# A nanobody against MoaD, mutation by mutation

Let's begin with a glutamate. It sits on a helix of our target, the molybdopterin synthase subunit MoaD, and our starting nanobody meets it with hydrogen bonds from CDR2, the second of its three binding loops. The structures and binding effects we discuss, however plausible, are computed predictions rather than measurements.

Here is the target: MPITVRVPNILRQYTDDRASVPAEGKTVAEVIAHLEENHPGISQRILDENGSMRRYVNIYVNDNDVRFKENLHTAVPDGAEVSILPGVAGAVVEPSVQEDLSQLRTSAAGAQLGRQRSHRAR

And here is the starting binder: QVQLQESGGGLVQPGGSLRLSCAASGFTFIVFPMSWVRQAPGEGREWVSTISSFSGTTYYADSVKGRFTIARDNVKNTLYLLMDSLKSDDTAVYYCARDGLFRGSRTYWGQGTQVTVSS

The two are predicted to dock like this:
């Protein structure tokens, strides 16, 4: 049964303005990884550069704040609602996340990846 | 602190096989796509393979398709490269790489493991 992710206004630029999107995953971390695959760029607003929750982001699995559970390792039951609530006090996360390896992947360019030709961020 | 530690390299005859491992720590492994990159003596770095974070979708350079298999174990935070039908052209230092999540984020590299394919 798919998981429903409630997306705050500030992140809807990544979801075609949808207030909620489906996702899969058995933990919060897996749900965020799935969101990123389907909505590139969204995870940079949720996670820091090492993949930890940003200080100003709140995540709930159903009604439970994951900070009082296992953070990103918190289990997500089938059919759960995961709510992402940004707490931005004027700070802004930079938008692009996928450029660093794209040049090397592009130079190997026969790949199945469908990558940007010559050099592309991922 | 981000750490990537490769192992499993060595000397192997043409046609042989090796399995490389990369132990990862200091970051939330499961949310990152992970890659292998190699560098032969006197050459630039060549991308080898990437595995996506959630779906496990795999991508390969044409030079290794059908011979190499990338895999990840998100419980053990370990990335693998299974190399079959090795050729002398595969001789290189193999690096495990974690890309950044956003523009301006740094890529992290391991120290590399030497693979040598010779008679």
């Amino acid at each position: 049964m798919p998981i429903t992710v409630r997306v705050p206004n500030i992140l809807r630029q990544y979801t075609d303005d949808r207030a909620s999107v489906p996702a899969e995953g058995k933990t919060v971390a897996e749900v965020i990884a799935h969101l990123e695959e389907n909505h590139p760029g969204i995870s940079q607003r949720i996670l820091d550069e090492n993949g930890s929750m940003r200080r100003y982001v709140n995540i709930y699995v159903n009604d439970n704040d994951v900070r009082f559970k296992e953070n990103l390792h918190t289990a997500v039951p089938d059919g759960a609602e995961v709510s992402i609530l940004p707490g931005v006090a004027g700070a802004v996360v930079e938008p692009s996340v996928q450029e660093d390896l794209s040049q090397l992947r592009t130079s190997a360019a026969g790949a199945q990846l469908g990558r940007q030709r010559s050099h592309r961020a991922r | 602190q981000v750490q990537l530690q490769e192992s499993g390299g060595g000397l192997v005859q043409p046609g042989g096989s090796l399995r490389l491992s990369c132990a990862a720590s200091g970051f939330t492994f499961i949310v990152f796509p992970m890659s292998w990159v190699r560098q032969a003596p006197g050459e630039g770095r060549e991308w080898v393979s990437t595995i996506s974070s959630f779906s496990g979708t795999t991508y390969y350079a044409d030079s290794v398709k059908g011979r190499f298999t990338i895999a990840r174990d998100n419980v053990k935070n370990t990335l693998y490269l299974l190399m079959d039908s090795l050729k002398s052209d595969d001789t290189a230092v193999y690096y495990c790489a974690r890309d950044g999540l956003f523009r301006g984020s740094r890529t992290y590299w391991g120290q590399g493991t030497q693979v040598t394919v010779s008679s």

We number each chain sequentially, without an antibody scheme, and compare each mutant with the baseline, the best design so far.

## Serine 35 to glycine, phenylalanine 102 to isoleucine

In the binder's CDR1, Ser35 rests against target Leu101, while in CDR3, Phe102 lies against target Gln44 and Glu49. With glycine and isoleucine in their places, predicted engagement fades sharply. No reliable pose emerges, so we have no new contacts to read and cannot blame either mutation alone.

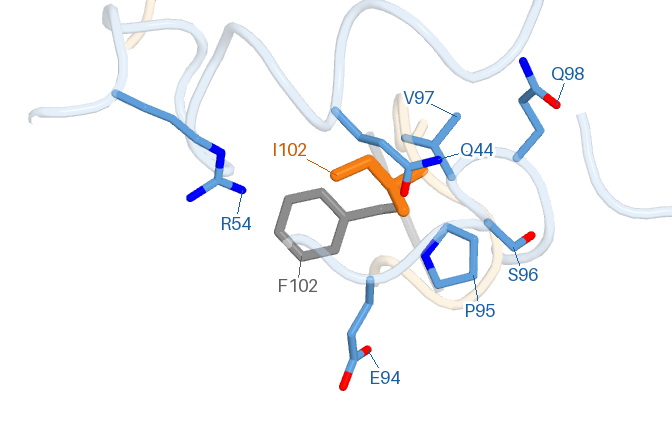
Phenylalanine 102 to isoleucine, laid onto the earlier pose, with the old side chain gray, the new one orange, and target residues including Gln44 and Arg54 blue. In every panel, a dashed line is a polar contact in that particular model; some don't hold up in repeat predictions, and the text doesn't count them.

## Isoleucine 30 to valine

Ile30, in CDR1, touches target Glu30. When we introduce valine, predicted binding is essentially unchanged. The smaller side chain only grazes target Ala29, Glu30 and Ala33, the pose shifts, and binder Ser52 and Ser53 lose their hydrogen bonds to our glutamate, Glu37. We keep isoleucine.

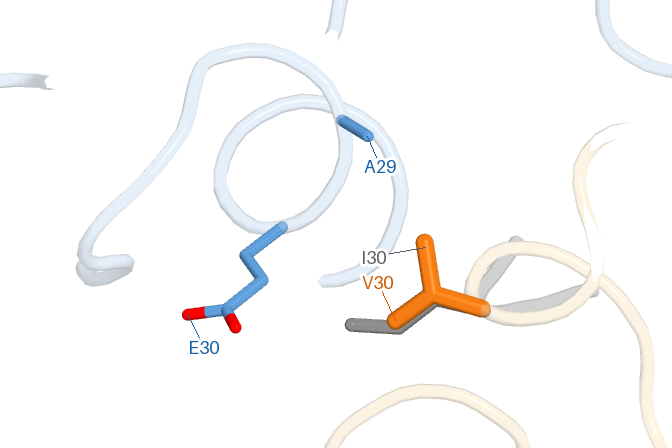
Isoleucine 30 to valine, beside target Ala29 and Glu30.

## Serine 55 to threonine, glycine 100 to arginine

Ser55, in CDR2, hydrogen-bonds to target Glu37 through backbone and side chain, while Gly100, in CDR3, has no steady partner. After both mutations, the binder is expected to hold on more tightly, and this becomes our baseline.

Thr55 keeps those bonds and adds packing against Glu37. Arg100 forms a salt bridge with target Asp100, although binder Phe102 leaves target Glu49. Either mutation could explain the gain.

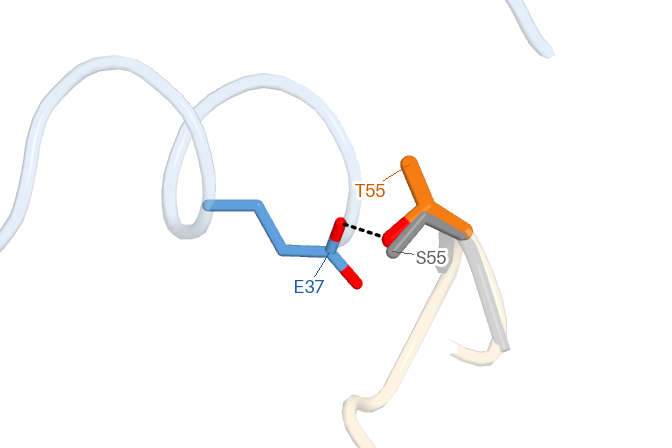
Serine 55 to threonine, beside target Glu37.

## Phenylalanine 102 to glutamate, arginine 106 to histidine

Both are in CDR3, where Phe102 leans on target Gln44 and Arg106 brushes target Glu49. Relative to the baseline, the pair makes the modelled interaction much weaker. The new residues make similar contacts, but the binder moves. Perhaps added negative charge and lost positive charge suit this acidic region poorly.

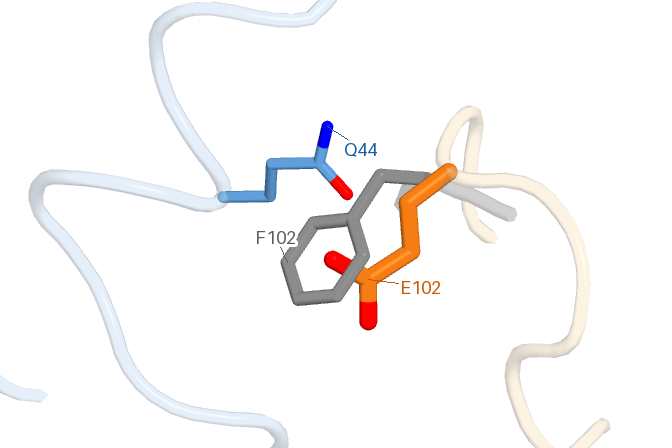
Phenylalanine 102 to glutamate near target Gln44, with the old binder laid onto the new pose.

## Serine 52 to threonine

Back in CDR2, Ser52 hydrogen-bonds to target Glu37. The threonine mutant's predicted engagement remains steady, and we keep serine. Thr52 hardly reaches the glutamate, which suggests that this particular bond is dispensable.

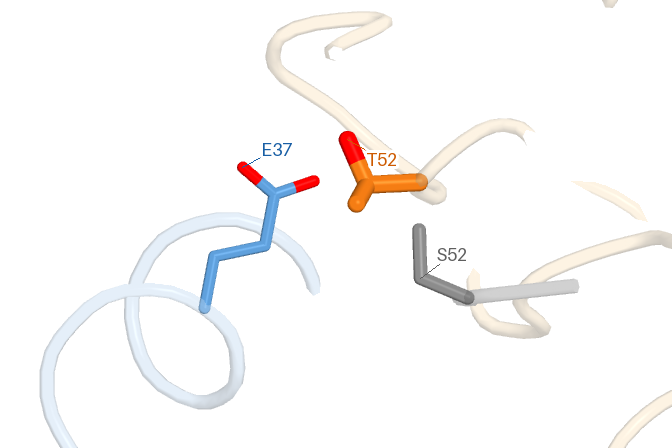
Serine 52 to threonine, beside target Glu37.

## Serine 35 to aspartate

Binder Ser35 now only skims target Leu101 and Arg105. With aspartate introduced, computed binding stays about the same. Asp35 packs against that leucine and forms a salt bridge with the arginine, and binder Arg106 settles against target Glu49. The cost of stripping water from a charge may cancel these gains. Serine stays.

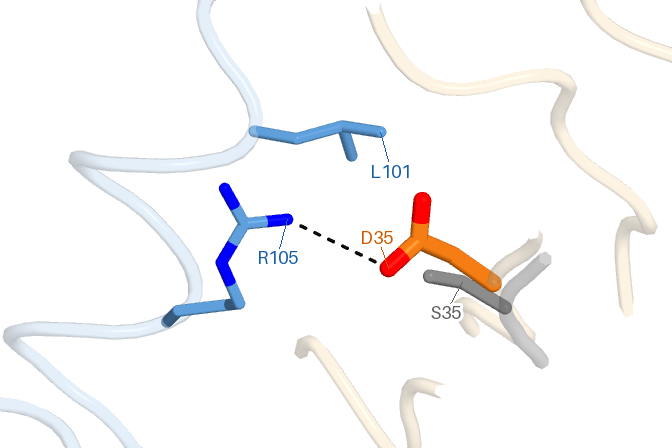
Serine 35 to aspartate, with target Leu101 and Arg105.

## Serine 53 to glycine

Ser53, in CDR2, bonds to target Glu37 through both backbone and hydroxyl. After the change to glycine, the binder is predicted to grip more tightly, so we carry it forward.

Yet Gly53 scarcely touches the glutamate. Elsewhere, binder Val31 trades target Ala29 for Ala33, and binder Leu101 trades target Leu47 for Glu36. Glycine's small size and flexibility may let the loops settle better along the helix.

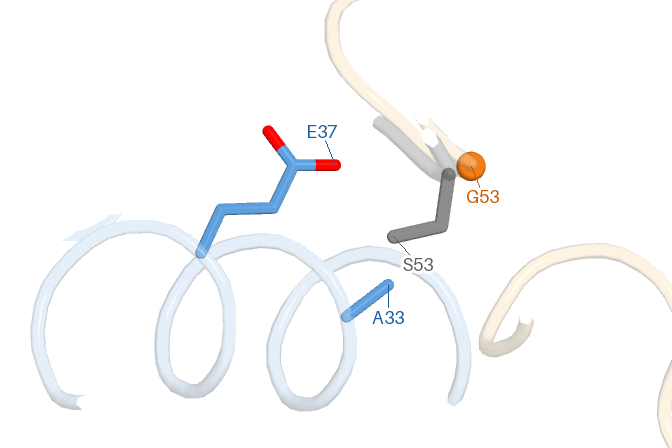
Serine 53 to glycine, with target Ala33 and Glu37.

## Leucine 101 to lysine

The binder's own Leu101, in CDR3, lies against target Glu36. Lysine here makes the predicted interaction weaker than the baseline's. Despite the nearby acid, it finds no steady partner. The pose shifts, breaking contacts that include a salt bridge from framework Arg45 to target Glu99. Leucine's packing seems more useful than a charge.

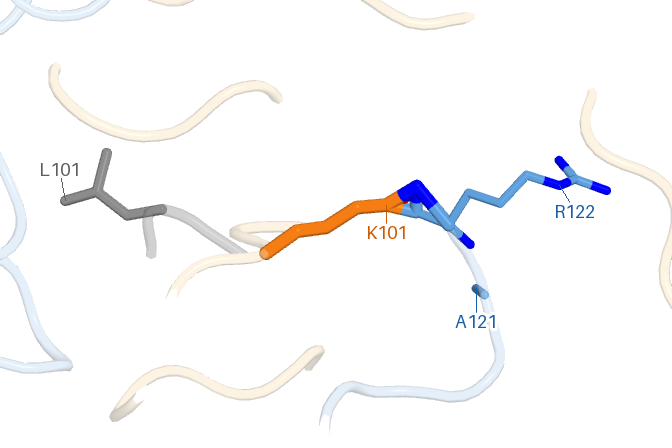
Leucine 101 to lysine, with target Ala121 and Arg122 and the old binder laid onto the new pose.

## Phenylalanine 102 to glycine

Binder Phe102 now sits against target Ser43 and Gln44. The glycine mutant's modelled engagement falls steeply. Only a faint touch on Gln44 remains, and the losses spread, including the hydrogen bond from binder Arg98 to target Asn50. This mutation stands alone, so we can infer that the ring helps brace the wider interface.

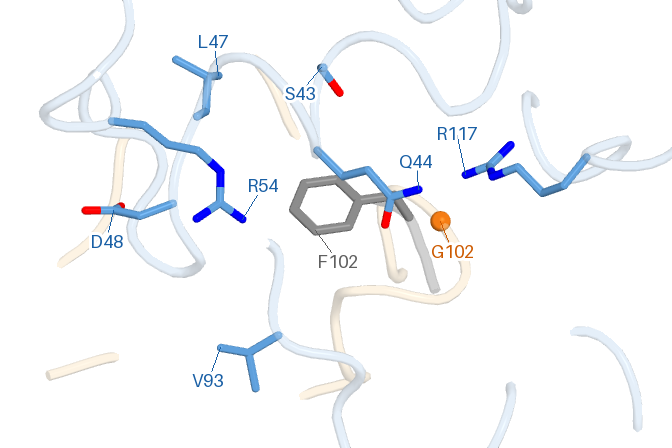
Phenylalanine 102 to glycine, with target residues including Ser43, Gln44, Leu47 and Asp48.

## Serine 105 to tryptophan

Ser105, in CDR3, just brushes target Glu49. When tryptophan is introduced, predicted binding is weakened. The large ring does cover target Leu47, Asp48 and Glu49, but the binder shifts, its Arg98 loses target Asn50, and its Val31 and Thr55 lose packing on the helix. The new contacts apparently cost more than they return.

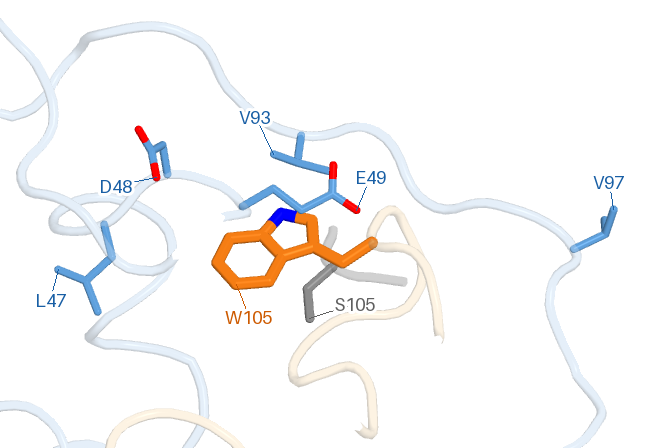
Serine 105 to tryptophan, with target residues including Leu47, Asp48 and Glu49.

## Aspartate 99 to tyrosine

Asp99, in CDR3, rests on target Leu101. After the swap to tyrosine, the expected hold is far looser than the baseline's. Tyr99 meets target Leu113 instead, in a shifted pose that costs contacts from binder Arg45, Trp47 and Leu101. The ring may not fit where the short acid does.

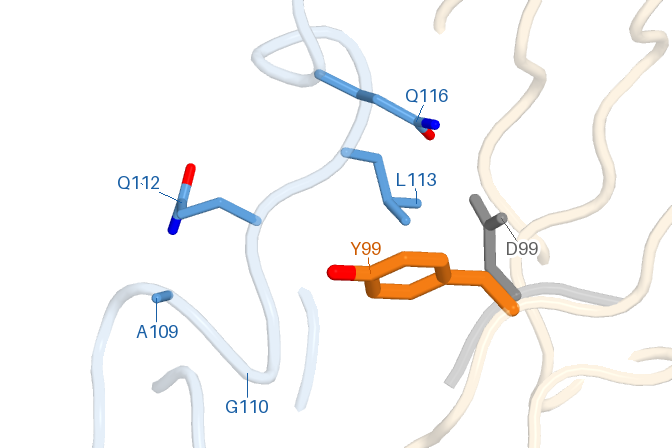
Aspartate 99 to tyrosine near target Gln112, Leu113 and Gln116, with the old binder laid onto the new pose.

## Tyrosine 59 to phenylalanine, arginine 98 to aspartate

Tyr59, in CDR2, has no steady contact at this stage. Arg98, in CDR3, hydrogen-bonds to target Asn50 and the backbone of Glu49. Together the mutations make the computed interaction far weaker, leaving no trustworthy pose. Charge reversal beside an acidic loop is the natural suspect, though this pair cannot prove it.

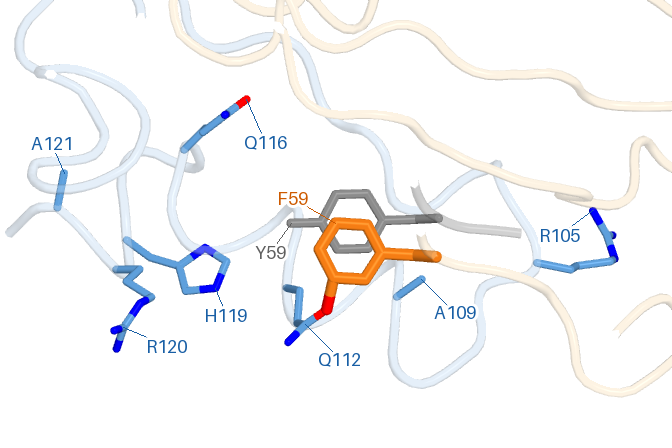
Tyrosine 59 to phenylalanine, with target residues including Arg105, Ala109 and Gln112.

## Tyrosine 59 to isoleucine, aspartate 99 to leucine

Again binder Tyr59 lacks a steady partner, and binder Asp99 touches target Leu101. This mutant's predicted engagement drops greatly. Neither new residue makes a lasting contact, the pose moves, and binder Arg45 loses its salt bridge. That fits a preference for aspartate at 99, although Ile59 may contribute.

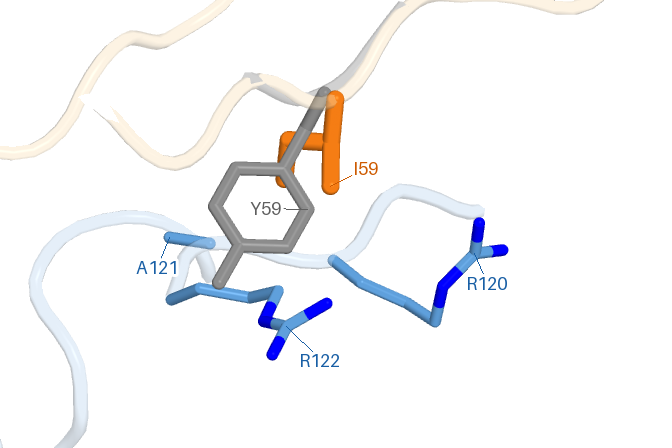
Tyrosine 59 to isoleucine, with target Arg120, Ala121 and Arg122 and the old binder laid onto the new pose.

## Isoleucine 30 to valine, on the current baseline

Binder Ile30 now contacts target Ala29 and Glu30. When valine is introduced here, predicted binding improves, and we adopt it. Val30 keeps only Ala29, so its contacts don't explain the gain. Since the same mutation is neutral in the starting design, its value seems to depend on the mutations adopted in between.

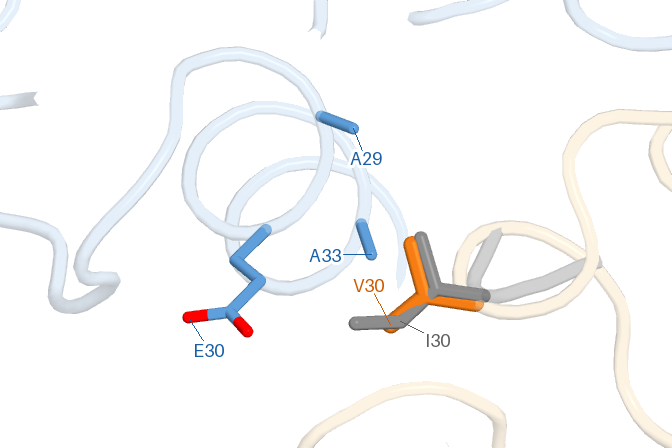
Isoleucine 30 to valine, with target Ala29, Glu30 and Ala33.

## Phenylalanine 32 to leucine

Phe32, in CDR1, lies over target Asn50 and Gly51. After the change to leucine, the modelled binder holds on much more loosely. Leu32 merely grazes that loop, and the pose shifts, with some new packing elsewhere. A flat ring probably covers the backbone around a glycine better than a branched chain can.

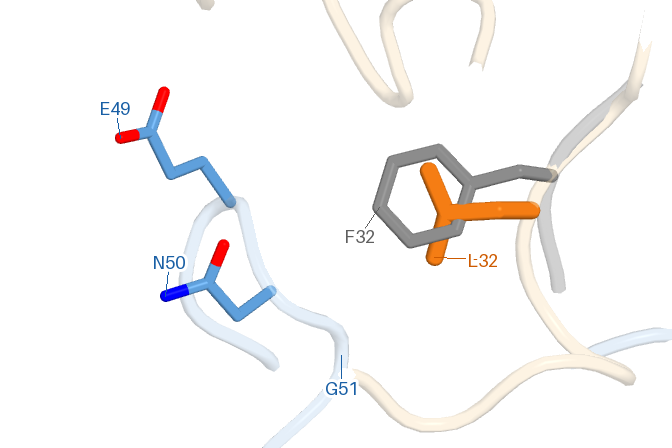
Phenylalanine 32 to leucine, with target Glu49, Asn50 and Gly51.

## Phenylalanine 102 to glycine, serine 105 to glycine

Binder Phe102 now spans target Ser43, Gln44, Leu47 and Asp48, and binder Ser105 touches target Glu49. Relative to the baseline, the glycines make the predicted interaction weaker. Both make only glancing contacts, the pose shifts, and binder Arg98 again loses target Asn50. The missing ring is a plausible cause, given its effect alone.

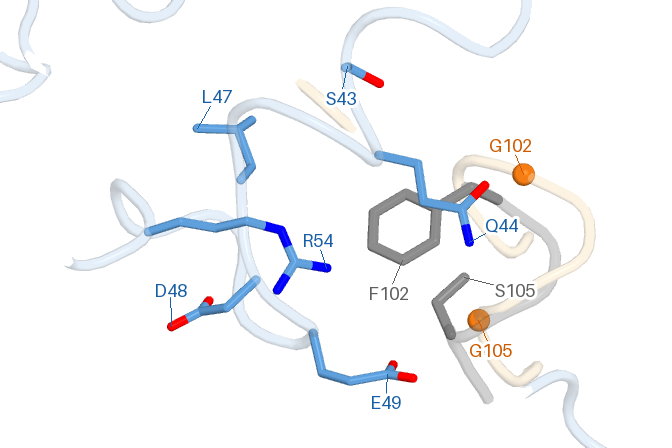
Phenylalanine 102 and serine 105 to glycine, with target residues including Ser43, Gln44 and Glu49.

## What this target wants

Our best design carries isoleucine 30 to valine, serine 53 to glycine, serine 55 to threonine and glycine 100 to arginine. It is predicted to bind far better than the start, with a confidently modelled interface.

Here is its sequence: QVQLQESGGGLVQPGGSLRLSCAASGFTFVVFPMSWVRQAPGEGREWVSTISGFTGTTYYADSVKGRFTIARDNVKNTLYLLMDSLKSDDTAVYYCARDRLFRGSRTYWGQGTQVTVSS

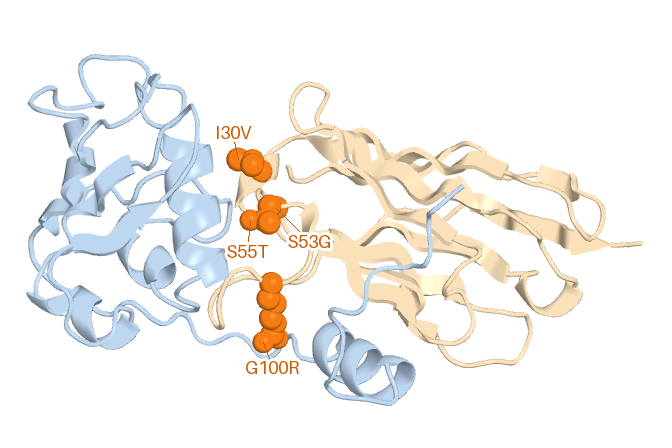
The final complex, with the target pale blue, the binder pale orange and the side chains that differ from the start as orange spheres.

Around target Glu37, the predictions favor backbone hydrogen bonds from binder Gly53, Phe54 and Thr55, all present in the final model, plus a hydroxyl at 55. Along the same helix, they favor compact valines at binder 30 and 31 beside the ring of Phe54.

From target Ser43 to Gly51, they favor aromatic rings at binder 32 and 102, a small residue at 105, and hydrogen bonds from Thr28 and Arg98. Nearby, binder 101 does better as leucine than as lysine.

On the helix bearing target Leu101 and Arg105, they favor binder Asp99, which finally packs on the former and forms a salt bridge with the latter, alongside the untested framework residues Trp47 and Trp109. Binder Arg100 is supported only together with Thr55, and its salt bridge is not among the final contacts.

Finally, the predictions argue against removing the rings at binder 32 and 102, adding bulk at 99 or 105 and, less certainly, placing acids at 98 or 102. They favor preserving the fit of the whole interface over adding contacts at one spot.